Redesigning a nanobody against prohead core protein

The starting design is a nanobody of 119 residues, and the model cannot place it with confidence on its target, prohead core protein.

Target sequence: MNKFAKMALEGAISELTARAIDYGSAKTRMQMDDGYLTYADNEFETTQAKARYDEAKARVNVIIEEIANVH

Starting nanobody: EVQLVESGGGLVQPGGSLRLSCAASGRTSSLDVMGWFRQAPGQEREFVALIHLRVGRTDYSDSAKGRFTISRDNAKNTVYLQMNSLKPEDTGVYFCAALAMARRATEYWGQGTQVTVSS

Co-folded model of the target and the binder:
Amino acid sequence: MNKFAKMALEGAISELTARAIDYGSAKTRMQMDDGYLTYADNEFETTQAKARYDEAKARVNVIIEEIANVH
Amino acid sequence: EVQLVESGGGLVQPGGSLRLSCAASGRTSSLDVMGWFRQAPGQEREFVALIHLRVGRTDYSDSAKGRFTISRDNAKNTVYLQMNSLKPEDTGVYFCAALAMARRATEYWGQGTQVTVSS
């Protein structure tokens, strides 16, 4: 695996880690909401964080597939 | 596709500084990593520095650590190499390189910019 591919994978994993933390935090806030905030606001934030998490996970999978097919 | 254009090379005295720029154009949204390689006459092209375009993670060669800094300006699709404490052995052609890892790994290379460090 060359330096380019290694850097691309390491970066994608770092991004996935950050988005997983963001998504987990958003879910925790939604579960702890006692109703003084609107349910729609908390649901929207969680949906956005999940979308970013799903995108980061897909990116890691694309890079892994490309590395597996190179060589 | 993607085009890379380097600038900022030149002649500088030992101990001096230069800042190289690499502007990317075309389908730049597919790029994952950019960086710099260099080649002196009679030598193999060698790695200098890499940066991940979305995360900002960097990696440096041993000869570059502590003296060179790679950075990015995402709004301009431009990567910079700040070179300080230049030595004669830093002389060579500096190439900008980029990698897209979409469906197929594609490497893009610039034409290079000359850096000469001489007393």
């Amino acid at each position: 695996m060359n330096k380019f591919a290694k850097m691309a994978l390491e970066g994608a994993i770092s991004e996935l880690t950050a988005r997983a933390i963001d998504y987990g935090s958003a879910k925790t806030r939604m579960q702890m909401d006692d109703g003084y905030l609107t349910y729609a606001d908390n649901e929207f934030e969680t949906t956005q964080a999940k979308a970013r998490y799903d995108e980061a996970k897909a990116r890691v999978n694309v890079i892994i597939e490309e590395i597996a097919n190179v060589h | 596709e993607v085009q890379l254009v380097e600038s900022g090379g030149g002649l500088v005295q030992p101990g001096g500084s230069l800042r190289l720029s690499c502007a990317a154009s075309g389908r730049t949204s597919s790029l994952d990593v950019m960086g710099w390689f260099r080649q002196a006459p009679g030598q193999e092209r060698e790695f200098v520095a890499l940066i991940h375009l979305r995360v900002g993670r960097t990696d440096y060669s041993d000869s570059a650590k502590g003296r060179f800094t790679i950075s990015r300006d995402n709004a301009k699709n431009t990567v910079y190499l700040q070179m300080n404490s230049l030595k004669p052995e830093d002389t060579g052609v500096y190439f900008c390189a980029a990698l897209a890892m979409a469906r197929r790994a594609t490497e893009y290379w610039g034409q290079g910019t000359q850096v000469t460090v001489s007393s």

All structures and binding effects here are inferred by computation, not observed. Residues are numbered sequentially along each chain, without an antibody numbering scheme. Every change is made in the binder, and each round builds on the best design so far, the current lead.

Round one puts aspartate in place of Arg54, in the binding loop CDR2. The model says this weakens the interface. The charge is reversed, but neither version has a reliable pose, so contacts cannot explain the result. The starting design remains the lead.

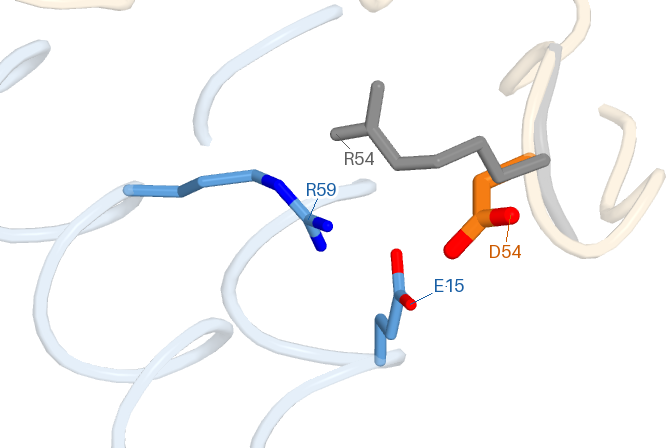
Aspartate (orange) in place of Arg54 (gray), with target Glu15 and Arg59 (blue) and the old binder laid onto the new pose. Each close-up shows one of several predicted models, with close polar atoms joined by dashes; the discussion ignores those that don't recur across predictions.

Round two puts threonine in place of Ser30 in CDR1, leucine in place of Arg57 in CDR2 and glycine in place of Arg104 in CDR3. The set is predicted to favor binding and becomes the current lead. A pose emerges: Leu57 grazes target Met7, Glu10, Gly11 and Ser14, Gly104 brushes target Glu66, and Thr30 makes no lasting contact. Shedding long, charged arginines may ease the approach to the target's helices, though no single change can be credited.

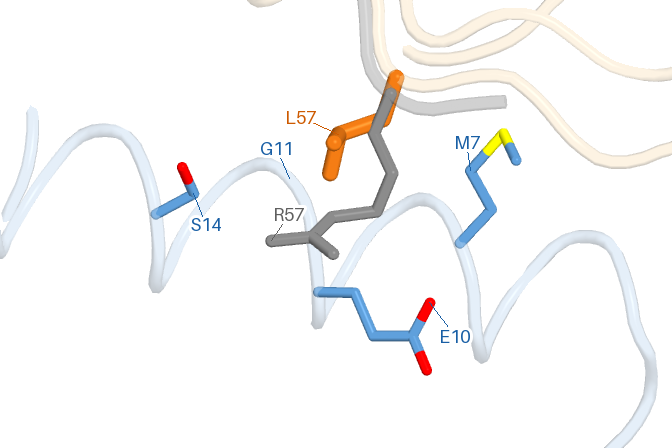
Leucine in place of Arg57, with target Met7, Glu10, Gly11 and Ser14.

Round three tries tyrosine in place of Leu50, tryptophan in place of Ile51 and methionine in place of Thr58, all in CDR2, plus lysine in place of Gly104. In predicted binding, the current lead keeps a large advantage. Leu50 rests against target Lys3, Phe4 and Met7, while the other positions touch lightly at most. The variant loses its defined pose, perhaps because the added bulk does not fit.

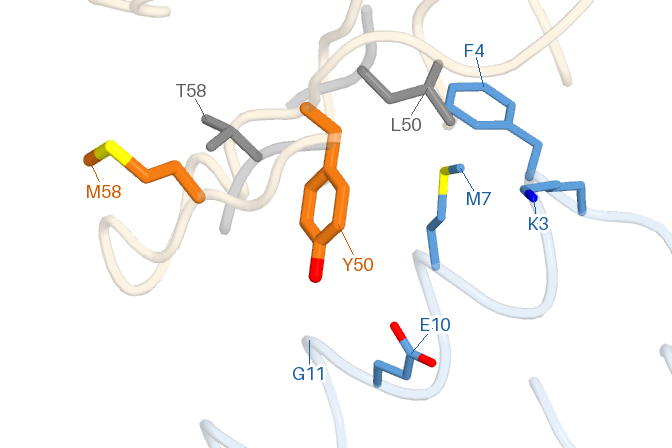
Tyrosine in place of Leu50 and methionine in place of Thr58, with target Lys3, Phe4 and Met7.

Round four brings isoleucine in place of Val55, valine in place of Thr58, glutamine in place of Met101 and proline in place of Glu107. The modelled interface weakens, and the set is dropped. In the lead's CDR3, Met101 packs against target Ala5, Ala8, Ile63 and Glu66, and Glu107 hydrogen-bonds to target Asn2. The variant cannot be placed reliably. Glutamine may suit that largely nonpolar patch poorly, and proline's side chain cannot hydrogen-bond.

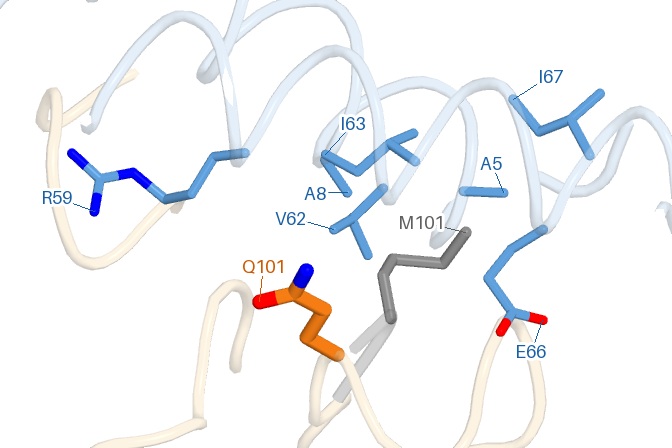
Glutamine in place of Met101, laid onto the earlier pose, with target Ala5, Ala8, Ile63 and Glu66.

Round five, all in CDR2, puts arginine in place of Ile51, glutamate in place of His52 and tyrosine in place of both Arg54 and Val55. This is computed to be favorable for binding and is carried forward. Arg54 paired with target Glu15 but sat near the like charge of target Arg59. Now Tyr54 packs against that arginine, and binder Glu52 and Asp32 form salt bridges to it. Tyr55 keeps valine's contacts with target Gly11 and Glu15 and adds Ser14, while Arg51 has no steady partner. Better charge matching and broader coverage plausibly both help.

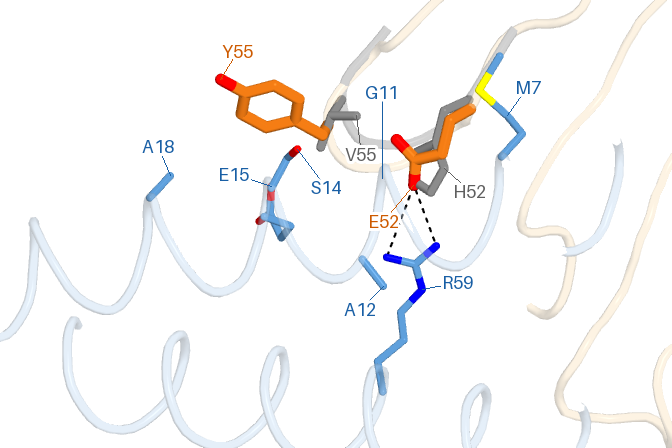
Glutamate in place of His52 and tyrosine in place of Val55, with target Met7, Gly11, Ser14, Glu15 and Arg59.

Round six puts serine in place of Leu99 and glycine in place of Ala105, both in CDR3. Against the current lead, the predicted advantage goes to the variant, which takes over. Position 99 still meets target Phe4, and position 105 still brushes target Glu66. Binder Trp109 now reaches target Phe4 and binder Asp32 meets target Ala8, so smaller side chains may allow closer seating. The salt bridges to target Arg59 disappear, suggesting they are dispensable.

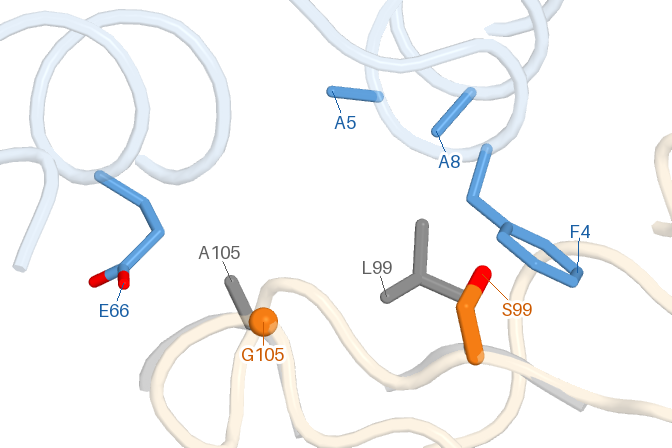
Serine in place of Leu99 and glycine in place of Ala105, with target Phe4 and Glu66.

Round seven tries threonine in place of Leu50, glutamate in place of Asp59 and isoleucine in place of Ser99. The model says the interface weakens, so the lead stands. Thr50 only skims the patch that leucine covered. Binder Glu59 keeps aspartate's salt bridge to target Lys3 but lies near the like charge of target Glu10. Ile99 still meets target Phe4, but binder Trp109 no longer does. Any of these could contribute.

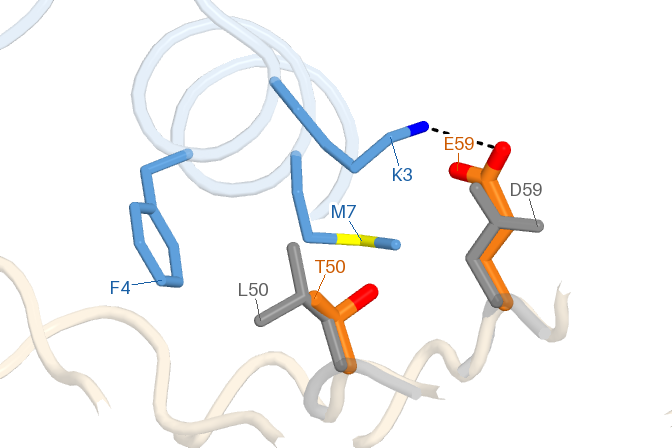
Threonine in place of Leu50 and glutamate in place of Asp59, with target Lys3, Phe4 and Met7.

Round eight puts phenylalanine in place of Tyr54 and valine in place of Tyr55. The pair is predicted to be unfavorable for binding and is discarded. Lacking the hydroxyl, position 54 no longer holds target Arg59. Val55 retains only target Ser14, and binder Leu57 slips off target Gly11.

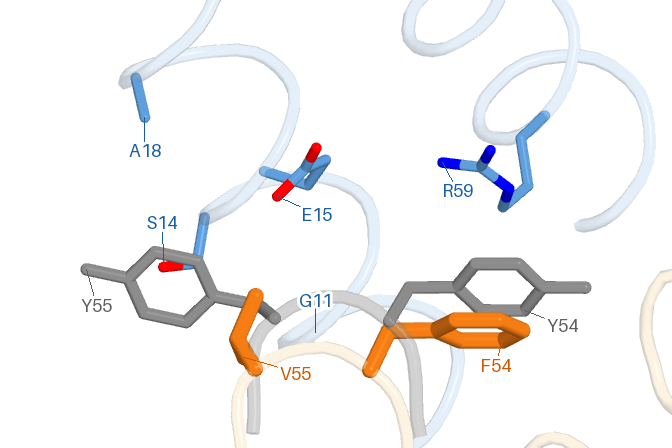
Phenylalanine in place of Tyr54 and valine in place of Tyr55, with target Gly11, Ser14, Glu15 and Arg59.

Round nine tests valine in place of Tyr55 alone. The computed advantage stays with the current lead. Valine reaches target Ser14 and Glu15, but both it and binder Leu57 miss target Gly11, and binder Met101 shifts from target Ile63 and Glu66 toward Phe4 and Ala8. Glycine leaves a shallow spot on a helix, which a broad ring probably covers better than a short branch.

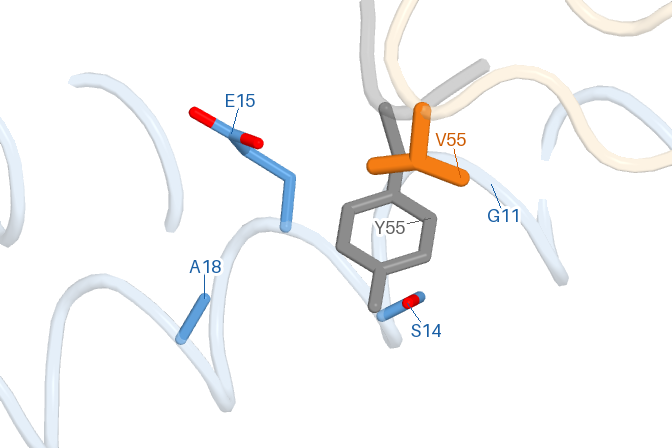
Valine in place of Tyr55, with target Gly11, Ser14, Glu15 and Ala18.

Round ten puts glutamine in place of Asp32 in CDR1. According to the model this weakens the interface, so aspartate stays. The longer, neutral side chain trades target Ala8 for Ile63. Binder Met101 loses target Glu66, and a new backbone hydrogen bond between binder Gly104 and that glutamate apparently fails to compensate.

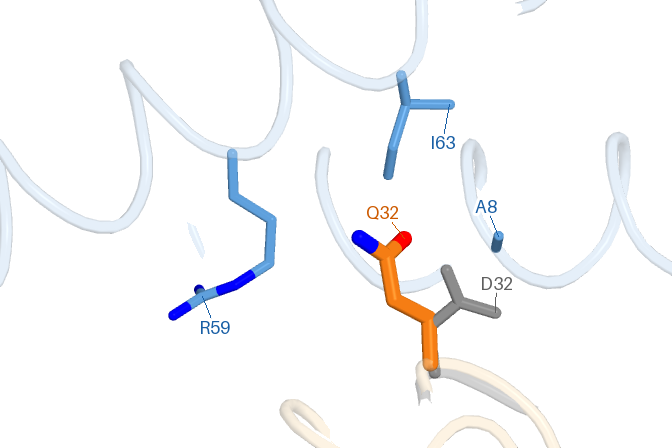
Glutamine in place of Asp32, with target Ala8, Arg59 and Ile63.

Round eleven puts aspartate in place of Ala100 in CDR3. The change is predicted to favor binding and joins the current lead. Neither residue touches the target consistently, so the contacts leave this gain unexplained.

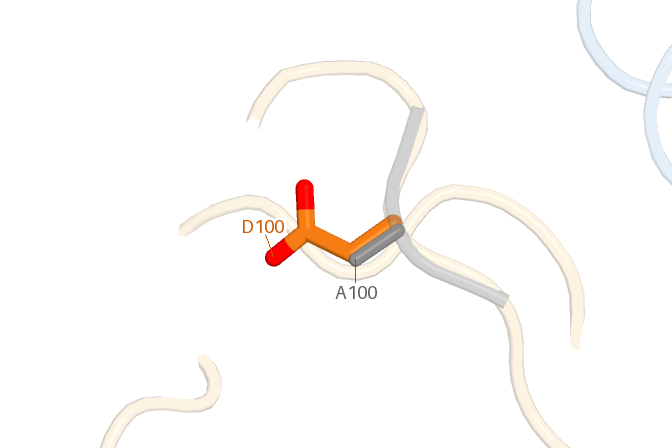
Aspartate in place of Ala100, with no target residue close enough to draw.

Round twelve combines aspartate in place of Glu52, valine in place of Tyr55, leucine in place of Ser99 and arginine in place of Gly104. The predicted comparison goes to the current lead. Binder Asp52 and Asp32 gain salt bridges to target Arg59, but packing thins elsewhere: positions 55 and 57 lose target Gly11, binder Asp59 loses target Met7, and Met101 loses target Ala5. The charge pairs seem worth less than that packing.

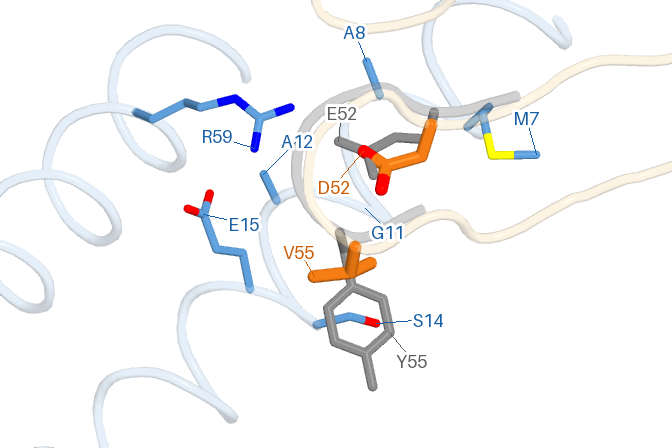
Aspartate in place of Glu52 and valine in place of Tyr55, with target Met7, Gly11, Glu15 and Arg59.

Round thirteen puts serine in place of Arg51 and leucine in place of Tyr55. The model finds a weaker interface, and neither is kept. Position 51 only grazes target Met7 either way. Leucine, like valine, misses target Gly11. Although binder Tyr54 picks up target Gly11, Ala12 and Glu15, binder Leu57 loses target Glu10 and Gly11.

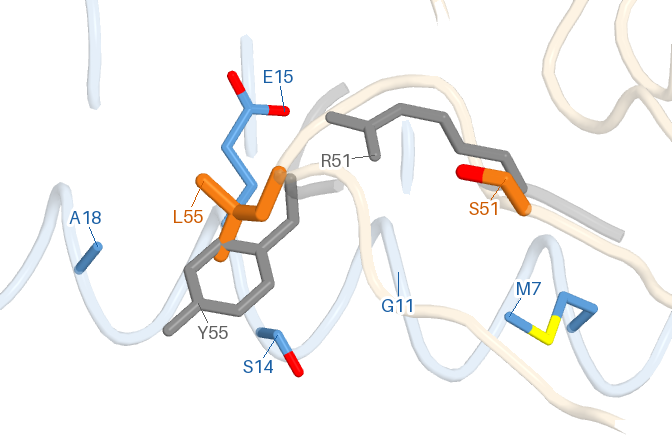
Serine in place of Arg51 and leucine in place of Tyr55, with target Met7, Gly11, Ser14 and Glu15.

Round fourteen puts phenylalanine in place of Val33 in CDR1. This is predicted to be strongly unfavorable for binding, and valine stays. Val33 nestles among target Phe4, Met7 and Ala8, whereas the variant has no dependable pose. Both side chains are hydrophobic, so size is the likely problem.

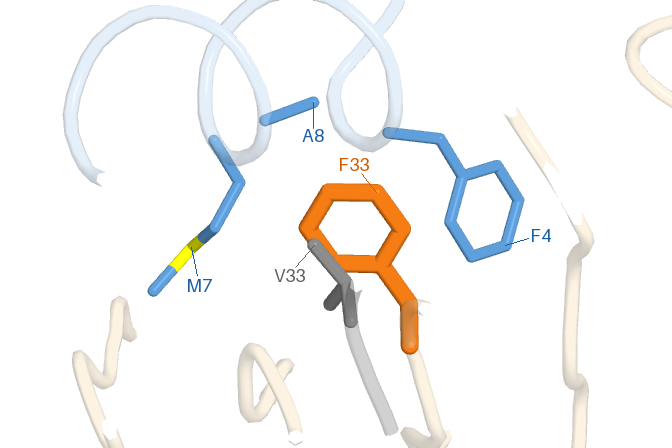
Phenylalanine in place of Val33, with target Phe4, Met7 and Ala8.

Round fifteen tries glycine in place of Val33 and leucine in place of Tyr55. The current lead holds a large predicted advantage. The variant's placement again becomes uncertain. Glycine would leave valine's niche empty, though its effect cannot be separated from the loss of the tyrosine.

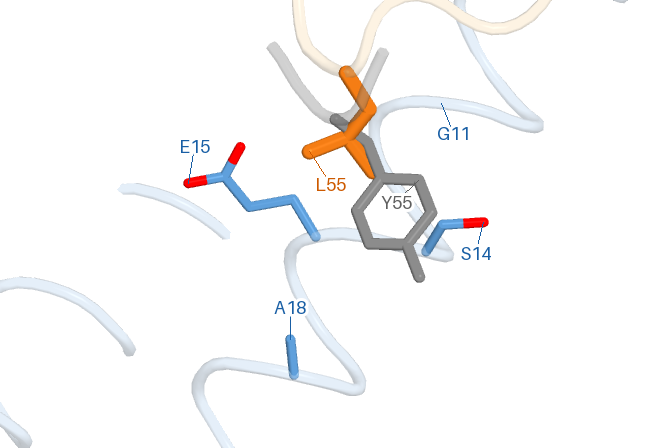
Leucine in place of Tyr55, with target Gly11, Ser14, Glu15 and Ala18.

Round sixteen brings arginine in place of Tyr54, tryptophan in place of Tyr55, glutamine in place of Asp59 and isoleucine in place of Glu107. The model says the interface weakens greatly, and the lead stands. No convincing pose remains. The changes remove the acidic partners of target Lys3 and Asn2, enlarge the ring over target Gly11 and could return a positive charge beside target Arg59, all plausible costs.

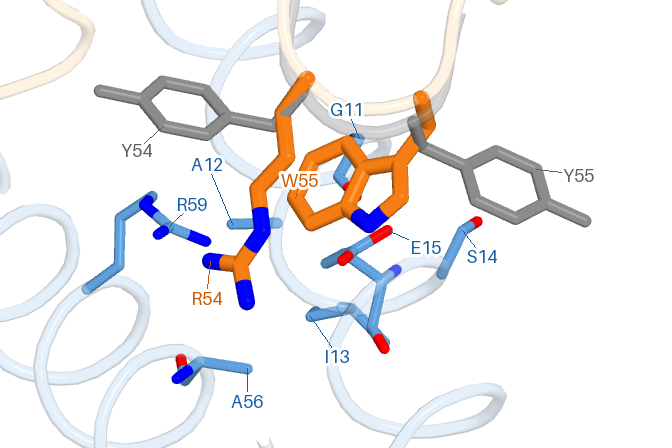
Arginine in place of Tyr54 and tryptophan in place of Tyr55, laid onto the earlier pose, with target Gly11, Glu15 and Arg59.

The best design overall comes from round eleven and also carries the changes of rounds two, five and six. It is predicted to bind far better than the start, with moderate confidence in its modelled interface.

Final nanobody: EVQLVESGGGLVQPGGSLRLSCAASGRTSTLDVMGWFRQAPGQEREFVALRELYYGLTDYSDSAKGRFTISRDNAKNTVYLQMNSLKPEDTGVYFCAASDMARGGTEYWGQGTQVTVSS

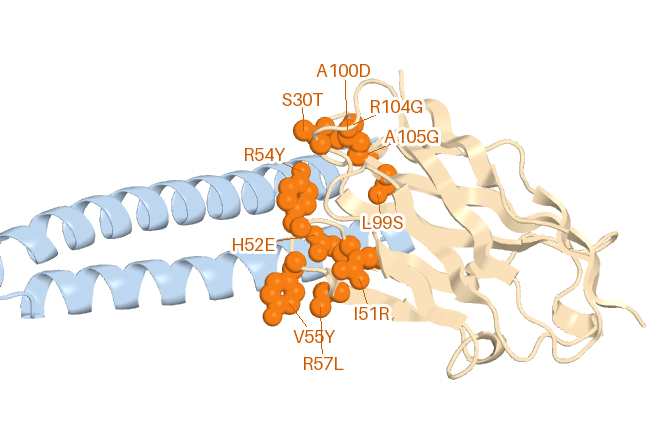
The final complex, with the target pale blue, the binder pale orange and side chains that differ from the start as orange spheres.

The predictions favor a binder that closely covers the target's helical face from Lys3 to Glu15. Around target Phe4 and Met7, that means moderately sized hydrophobic residues, Val33 and Leu50, with a small Ser99 and the framework rings of Phe37 and Trp109 against Phe4. Farther along, they favor Tyr55 and Leu57 over target Gly11 and Tyr54 against target Arg59. The flexible, nonpolar Met101 spans target Ala5, Ile63, Glu66 and Ile67. Among the binder's acidic residues, Asp59 pairs with target Lys3 and Glu107 with target Asn2, while aspartate is preferred over glutamine at 32 and, for unclear reasons, over alanine at 100.

The predictions argue against a bulky ring at binder position 33 and an aliphatic residue at 55. More tentatively, since those changes came in groups, they disfavor glycine at 33, replacing Leu50, positive charge at 54 or 104, and giving up close packing to gain salt bridges with target Arg59.